User: The target is a bacterial protein containing a DUF4214 domain, a domain family of unknown function. The binder is a nanobody, and both chains are numbered straight through from the first residue shown.
Target sequence: MTKEQEIMDFLSQNVFEPILTSSTASESLKKGVRYTIMRLNNLDPEGMVSYYWSAIVGTEKSTEFARQMRTEGFTRFEEVIDDFRDRFNDRWLKP
Starting nanobody: DVQLVESGGGLVQPGGSLRLSCAASESIRSFTLVAWYRQGPGEQRELVAVILSSGSTMYADSVKGRFTISRDNAKNMVYLLMSNLRPEDTAVYYCNRLFGGPWGQGTQVTVSS

Predicted structure:
């Protein structure tokens, strides 16, 4: 399994599918998830981690996404961020 | 690695329809994301449609409302139903897992009068 596949499987199970299958998540939030998936397709592992990190940590236009996730009931988000960082950011990224 | 083999392409007139098939060598029940891509002459391969294990779908803006991706886990098949085809849809179409293994040969779709 490639590194890109590992990252995408993690994100799908822990972020994308929970949101996309939610009966209470707004269409705005689901649209953001779909956009994120389409953007990740063309990135290498470092780029995927960086994009996910900026989208979740909220460094630019993605700040609203992280806030919206919490507002709409995805409250275990910090645990997912910590697990993602431990698994992919420090161990597989090159300086 | 799971092999995915594309079929169902052909020559079709503008406004026509085709259904592409993607056959997997193993069970696709555990595949998180399966996608159709296409590559037109002189272009880079672009993502066209994605289907998640849950059945959730998403599409590139250029095909939204005209193309439908679906999966049949029992048959290990993924499909792309293309309707209202346009000349700009002419391309070799590929299926793969997002960030999957090697690309197959693809299936040629030509939309021409």
């Amino acid at each position: 399994m490639t590194k890109e596949q590992e990252i995408m499987d993690f994100l799908s199970q822990n972020v994308f599918e929970p949101i996309l299958t939610s009966s209470t998540a707004s269409e705005s939030l689901k649209k953001g998830v779909r956009y994120t998936i389409m953007r990740l397709n063309n990135l290498d592992p470092e780029g995927m981690v960086s994009y996910y990190w900026s989208a979740i940590v909220g460094t630019e236009k993605s700040t609203e996404f992280a806030r919206q996730m919490r507002t709409e009931g995805f409250t275990r988000f910090e645990e997912v961020i910590d697990d993602f960082r431990d698994r992919f950011n420090d161990r597989w990224l090159k300086p | 690695d799971v092999q995915l083999v594309e079929s169902g392409g052909g020559l079709v007139q503008p406004g026509g329809s085709l259904r592409l098939s993607c056959a997997a060598s193993e069970s696709i029940r555990s595949f998180t994301l399966v996608a159709w891509y296409r590559q037109g002459p002189g272009e880079q391969r672009e993502l066209v449609a994605v289907i998640l294990s849950s059945g959730s779908t998403m599409y590139a803006d250029s095909v939204k409302g005209r193309f439908t991706i679906s999966r049949d886990n029992a048959k290990n098949m993924v499909y792309l139903l293309m309707s209202n085809l346009r000349p700009e849809d002419t391309a070799v179409y590929y299926c793969n897992r997002l960030f999957g293994g090697p690309w197959g040969q693809g299936t040629q779709v030509t939309v021409s009068s």
Where on the target does it sit?

Expert: Mostly on helices. The site mixes acidic residues (E4, D9, E17), greasy ones (M8, F16, L20, I37, M38, L40, M48) and polar ones such as Q5 and N41, with M1, T2 and L43 in loops at its edge. In the starting design, CDR1 brings T32 to D9 and L33 to M8. CDR2 lays L52, S53 and S54 against E17, S56 against L20 and M58 against R34, I37 and M38. In CDR3, R97 forms a salt bridge with D9, while F99 covers a patch from E4 to M48. Framework residues Y37 and L47 reach N41, and L47 also meets M38. These structures, and every verdict on binding below, are computed estimates of interface quality; no experiment stands behind them.

User: The first design changes CDR2 and CDR3 together: L52P, S53D and F99A. I'm tempted to drop it from the panel. Would that mean missing a better binder?

Expert: No, drop it; binding is predicted to decline, so the starting design stays the current lead. L52 rests on E17, S53 hydrogen-bonds to E17 through both backbone and side chain, and F99 covers E4, Q5, M8, L40, N41 and M48. The model settles on no firm pose for the variant, so its new contacts can't be read. One plausible factor is D53, which would put a negative charge near the acidic E17, but the three swaps can't be separated.

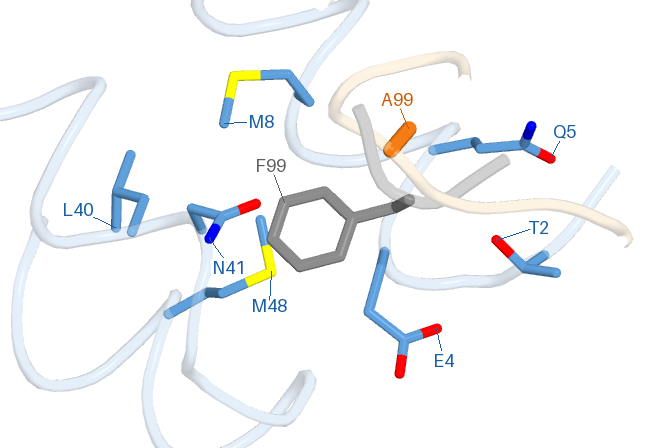
Close-up of F99A laid onto the earlier design's pose, old side chain gray and new one orange, with target residues E4, Q5, M8, L40, N41 and M48 in blue. The close-ups each come from a single predicted structure, whose polar contacts are dashed; some don't hold up in repeat predictions, and the text doesn't count them.

User: Next is Y59F, at the end of CDR2. Does it strengthen how the binder holds onto the target?

Expert: No, predicted binding stays roughly where it was, and the current lead is unchanged. Y59 only grazes the target's M38, and F59 does the same. The swap removes a hydroxyl group that has no recorded partner on the target, which probably explains why so little changes.

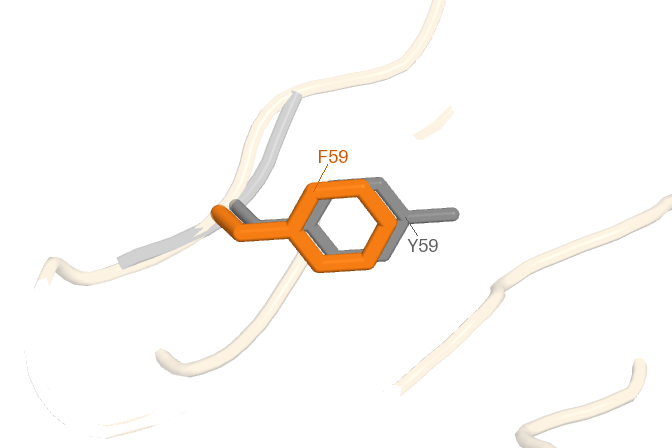
Close-up of Y59F, where no target residue is close enough to be drawn.

User: Now CDR1: T32Y, a small polar residue traded for a large aromatic one. Describe the binding consequence.

Expert: None, by the prediction, so the lead stays. T32 hydrogen-bonds to D9 and touches S12; Y32 has only a light contact with D9. Next door, the binder's F31 moves in on D9 and Q13 and gains a backbone hydrogen bond to S12, while S54 loses its backbone hydrogen bond to E17. These gains and losses may roughly cancel.

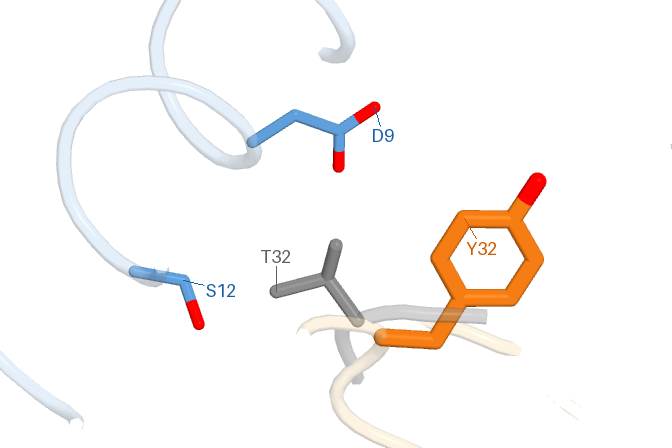
Close-up of T32Y beside target residues D9 and S12.

User: V50F puts an aromatic ring at the start of CDR2. I'm tempted to leave it out. Would I be missing a better binder?

Expert: No, leave it out; the model expects weaker binding, and the lead stands. V50 makes only slight contact with the target's M38, and the variant's pose is too uncertain to show what F50 would touch. Phenylalanine is much bulkier than valine, so crowding is a reasonable guess.

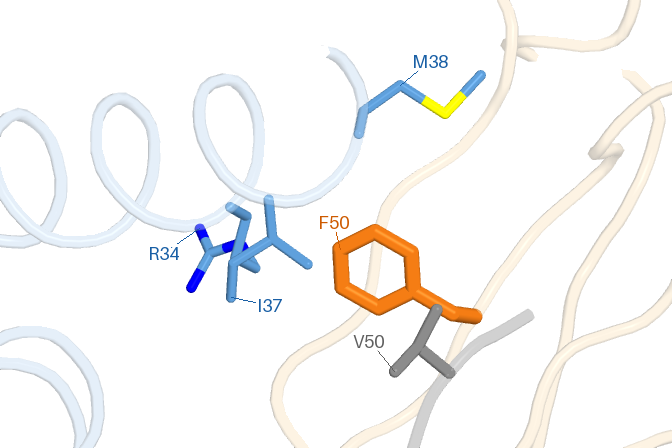
Close-up of V50F near target residues R34, I37 and M38.

User: Another three-part design: L52I and M58K in CDR2, with F99Y in CDR3. Does it strengthen the hold on the target?

Expert: No, binding is predicted to get much weaker, and the lead doesn't move. L52 sits on E17, M58 on R34, I37 and M38, and F99 on its broad patch. No reliable pose emerges for the variant. K58 would bring a positive charge up to the positively charged R34, a likely problem, though the result belongs to all three swaps together.

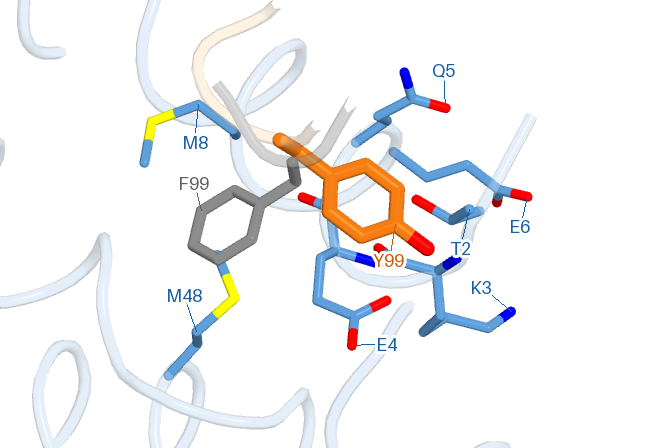
Close-up of F99Y laid onto the earlier design's pose, with target residues E4, Q5, M8 and M48 among those drawn.

User: Then Y59R, L98D and G101Y, one swap in CDR2 and two in CDR3. A verdict on the binding consequence?

Expert: Decline, as predicted; the lead is kept. All three original residues have only light contacts: Y59 with M38, L98 with Q5, M8, I37 and N41, and G101 with Q5. The variant's pose is unclear. D98 would set a charge where a greasy side chain faces M8 and I37, which may hurt, but no single swap can be blamed.

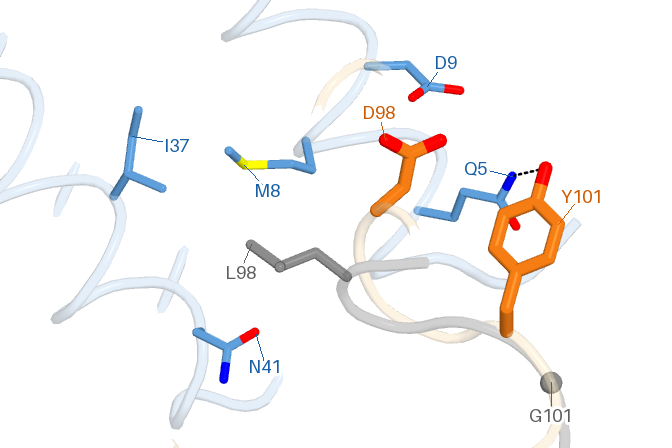
Close-up of L98D and G101Y near target residues Q5, M8, D9, I37 and N41.

User: G100L gives CDR3 a side chain where it had none. Is it safe to drop, or is it a better binder?

Expert: Drop it; predicted binding falls sharply, and the lead stays put. G100 lies close to Q5 with only a slight contact. The model gives no dependable pose for L100. Leucine adds bulk at a tight spot and removes glycine's flexibility, so a poor fit is the likeliest reading.

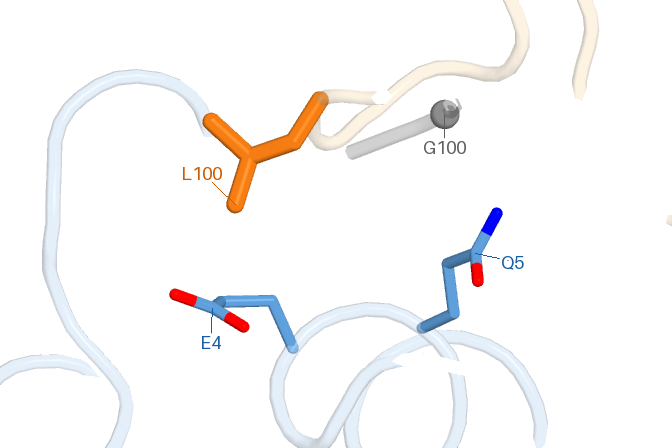
Close-up of G100L laid onto the earlier design's pose, with target residues E4 and Q5.

User: F99K replaces the large aromatic of CDR3 with a long, positively charged chain. Does it strengthen binding?

Expert: Yes, it is predicted to strengthen binding, and it becomes the current lead. K99 still lies along E4, Q5, M8, N41 and M48 and keeps the backbone hydrogen bond to Q5. It gives up L40, but its side chain gains hydrogen bonds to the target's backbone at N41 and L43. Elsewhere T32 reaches Q13, L52 reaches L20 and L98 settles on M8. Lysine's polar tip, which phenylalanine lacks, probably helps here.

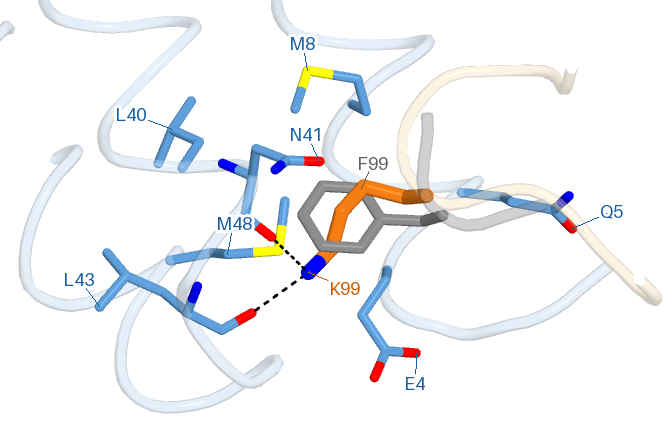
Close-up of F99K with target residues E4, Q5, M8, L40, N41, L43 and M48.

User: Building on K99, S53L swaps a small polar residue of CDR2 for a greasy one. What happens to binding?

Expert: Improvement, on the prediction, and L53 joins the current lead. S53 bonds to E17 through backbone and side chain; L53 keeps only the backbone hydrogen bond. Y37 gains contact with N41, while T32 loses Q13. L53 itself shows no new contact, so the contacts don't really explain the gain.

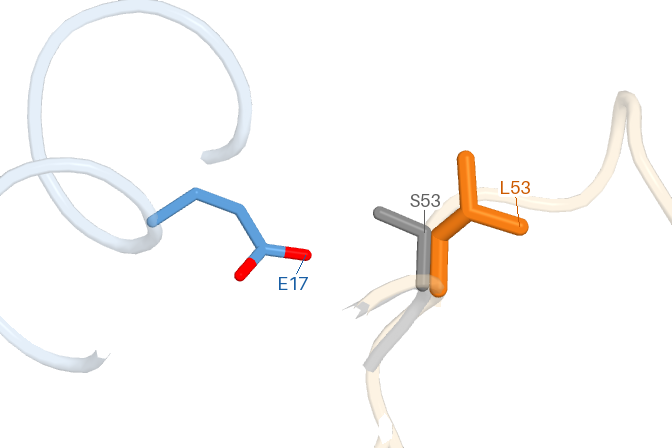
Close-up of S53L beside target residue E17.

User: The next design carries S30G and T32N in CDR1 and M58V in CDR2. If I drop it, do I lose a better binder?

Expert: Yes, keep it; it is predicted to bind better, and all three swaps enter the current lead. Residue 30 has no steady contact with the target before or after. N32 keeps the hydrogen bond to D9. V58 still touches R34 and M38 but lets go of I37, which V50 now meets, and L33 adds S12. The shorter V58 may leave room for that rearrangement, but the gain can't be assigned to any one swap.

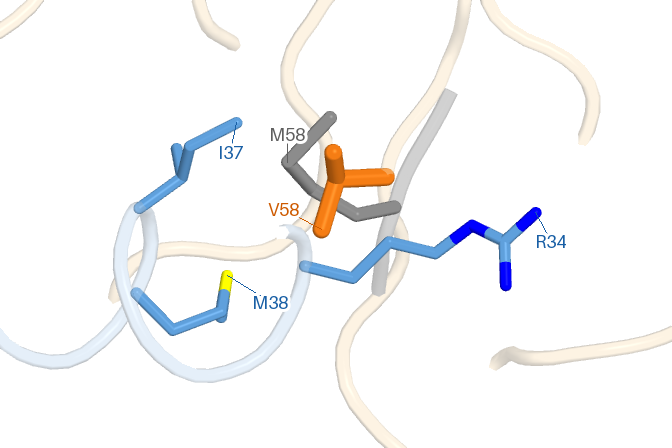
Close-up of M58V with target residues R34, I37 and M38.

User: With those in place, V50I, L52I and S54Q all alter CDR2. Do they strengthen the hold?

Expert: No, binding is predicted to be far weaker, and the lead stays as it was. I50 keeps only faint contact with I37 and M38, and I52 holds E17 but loses L20. S54 hydrogen-bonds to E17 through backbone and side chain; Q54 merely rests against it. L53 loses its backbone bond to E17 too, L33 loses S12 and Y37 loses its packing on N41. Glutamine's extra length may disturb the E17 contacts, though the swaps came together.

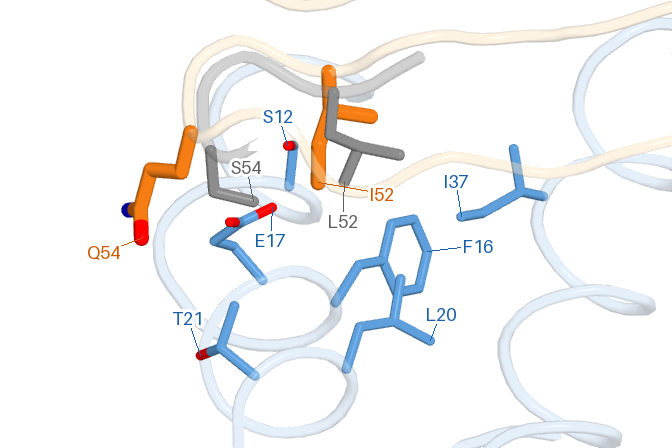
Close-up of L52I and S54Q with target residues S12, F16, E17, L20, T21 and I37.

User: L52V, L53I and K99Q make two conservative changes in CDR2 and remove a charge in CDR3. One word?

Expert: Decline, by the model's estimate; the lead is unchanged. V52 touches E17 but not L20, and I53 touches E17 without the backbone hydrogen bond L53 had. Q99 looks well placed: its side chain bonds to the backbone of L40, N41 and L43, and it lies against E4, M8, N41 and M48. N32 also gains S12. Valine's shorter reach may matter at position 52, but the three effects can't be split.

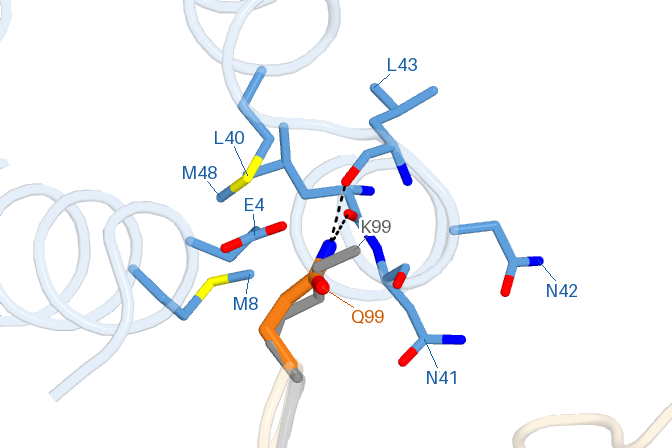
Close-up of K99Q with target residues E4, M8, L40, N41, L43 and M48.

User: L52N tests a polar side chain at that CDR2 position by itself. Should I drop it, or would that cost me a better binder?

Expert: Drop it; predicted binding is far worse, and the lead holds. L52 sits firmly on E17 and L20, whereas N52 has only weak contact with them and S12. L53 and S54 both lose their backbone hydrogen bonds to E17, and V50 loses I37. K99 gains Q5 and a bond to the backbone of L40, evidently not enough. Asparagine is shorter and more polar than leucine, so it likely suits L20 poorly.

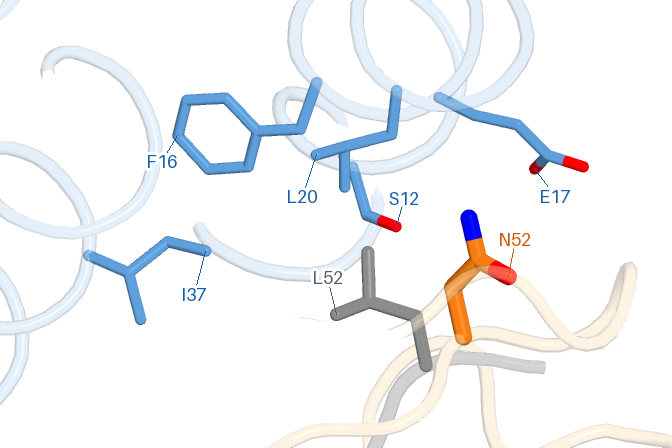
Close-up of L52N with target residues S12, F16, E17, L20 and I37.

User: S54D is also a single swap, in the same loop. Does it make the binder hold on better?

Expert: No, binding is predicted to weaken, so S54 stays in the lead. S54 hydrogen-bonds to E17 through both backbone and side chain. D54 loses those bonds and sits against E17 and T21, with its negative charge close to that of E17. Repulsion between the two is the natural inference.

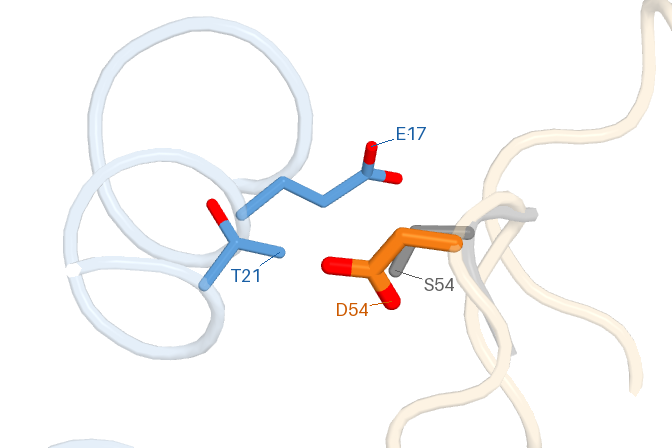
Close-up of S54D with target residues E17 and T21.

User: L52K, then, would offer E17 an opposite charge. Its binding consequence?

Expert: Decline, and a large one by the prediction; L52 remains in the lead. L52 covers both E17 and L20, and no trustworthy pose is found for K52. A positive charge near E17 sounds attractive, but lysine is a poor match for greasy L20, which may outweigh it.

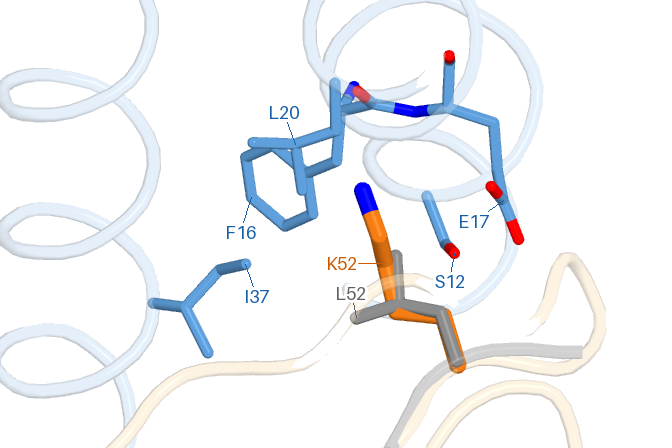
Close-up of L52K laid onto the earlier design's pose, with target residues S12, F16, E17, L20 and I37.

User: In CDR3, R97W trades a positive charge for a large aromatic. Can I drop it without losing a better binder?

Expert: Yes, you can; binding probably declines, though this prediction is less certain, and the lead is kept. In the current lead R97 has only light contact with M1, Q5 and D9, no longer the salt bridge of the starting design. W97 has no steady contact at all, and N32 loses its hydrogen bond to D9, while V58 picks up I37. Losing a positive charge near D9 may contribute.

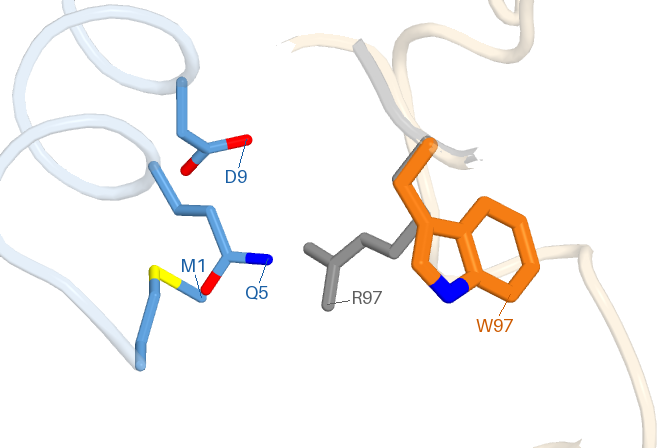
Close-up of R97W with target residues M1, Q5 and D9.

User: L33V, V50M and L98M exchange one greasy residue for another in all three CDRs. Do they strengthen binding?

Expert: No, predicted binding stays about level, and the lead isn't replaced. V33 keeps M8 but loses S12, and M50 keeps I37. M98 spreads from M8 and N41 onto E4, Q5 and M48 as well. V58 gains I37, and R97 gains M1 and Q5. Against that, L52 loses L20, and K99 loses E4 and its bond to the backbone of N41. Keeping all three side chains greasy may be why the balance holds.

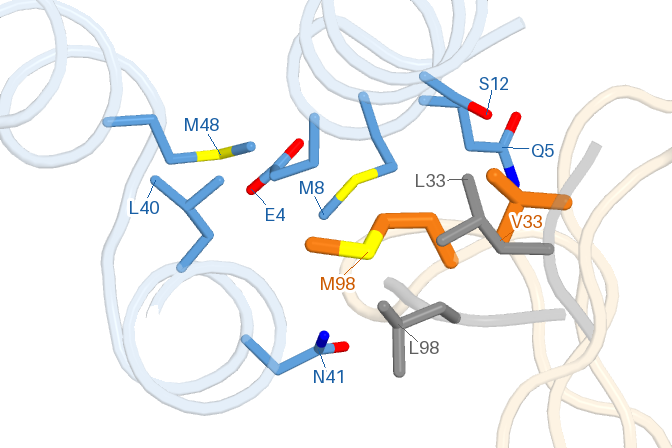
Close-up of L98M and L33V with target residues E4, Q5, M8, S12, L40, N41 and M48.

User: L52I alone keeps the same atoms in a different shape. A verdict on its effect?

Expert: Decline, as predicted, so leucine stays in the lead. I52 still touches both E17 and L20, just as L52 does, so the contacts don't account for the loss. Isoleucine branches closer to the backbone, and that difference in shape may be what matters.

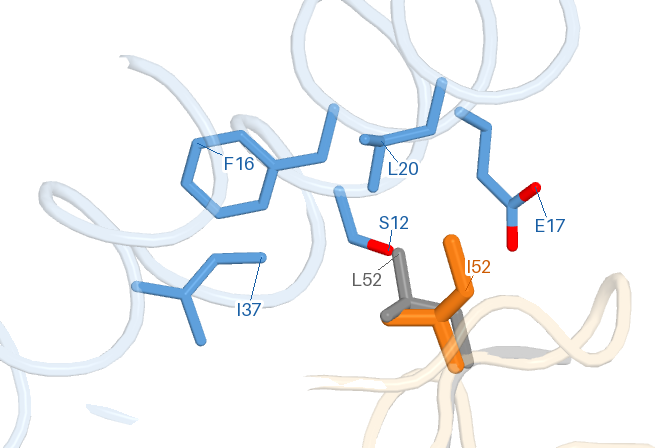
Close-up of L52I with target residues S12, F16, E17, L20 and I37.

User: N32R puts a long, positive side chain in CDR1 near D9. If I drop it, am I missing a better binder?

Expert: No, it is predicted to bind about the same, and the current lead stays. N32 hydrogen-bonds to D9; R32 lies against D9 and Q13 instead. L52 shifts from L20 to I37. Arginine's charge suits acidic D9, but any benefit may be offset by the lost hydrogen bond.

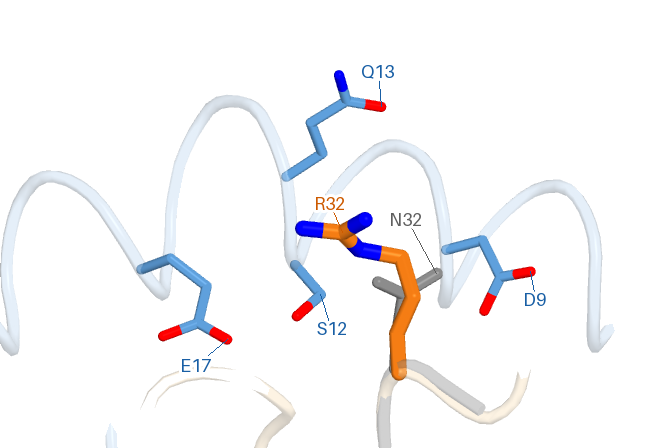
Close-up of N32R with target residues D9, S12, Q13 and E17.

User: So which design is best overall?

Expert: The one carrying S30G, T32N, S53L, M58V and F99K. It is predicted to be far better than the starting design, with moderate confidence in its modelled interface.
Final nanobody: DVQLVESGGGLVQPGGSLRLSCAASESIRGFNLVAWYRQGPGEQRELVAVILLSGSTVYADSVKGRFTISRDNAKNMVYLLMSNLRPEDTAVYYCNRLKGGPWGQGTQVTVSS

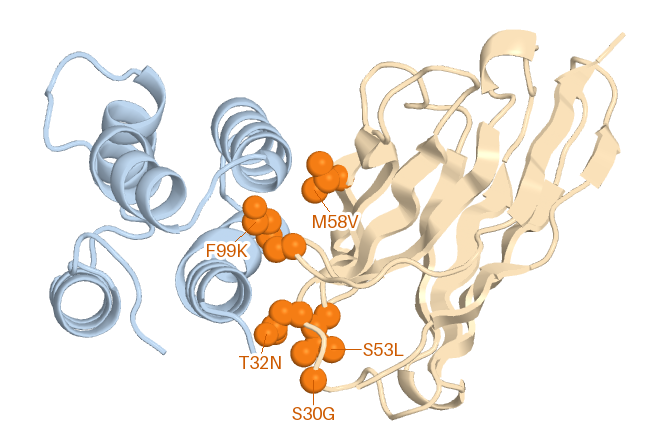
The whole final complex, target in pale blue and nanobody in pale orange, with the side chains that differ from the start as orange spheres.

User: What does this target want from a binder, then?

Expert: The predictions favor a CDR2 that grips E17 and L20. Position 52 needs leucine: asparagine, lysine and isoleucine each lose alone, and proline and valine appear only in losing combinations. At 53, leucine beats serine while keeping the backbone bond to E17. At 54, keep serine, since aspartate brings a like charge to E17; glutamine is suspect, but was tried only in company.

In CDR3, position 99 favors lysine, long enough to lie along E4 and bond to the backbone of N41 and L43. It beats phenylalanine directly; the cases against alanine, tyrosine and glutamine are less clean because other swaps came along. Keep G100, and probably R97. A greasy residue at 98 looks sensible, with methionine tolerated in a combination and aspartate part of a losing one.

Position 32 is forgiving: a polar partner for D9 works, and tyrosine or arginine merely matches the lead of its time. Position 50 favors a modest greasy residue over phenylalanine. Valine at 58 belongs to a winning trio, so its own share is unknown, and lysine there lost only as part of a group. Above all, avoid negative charge beside E17, polar or charged replacements for L52, and added bulk at G100.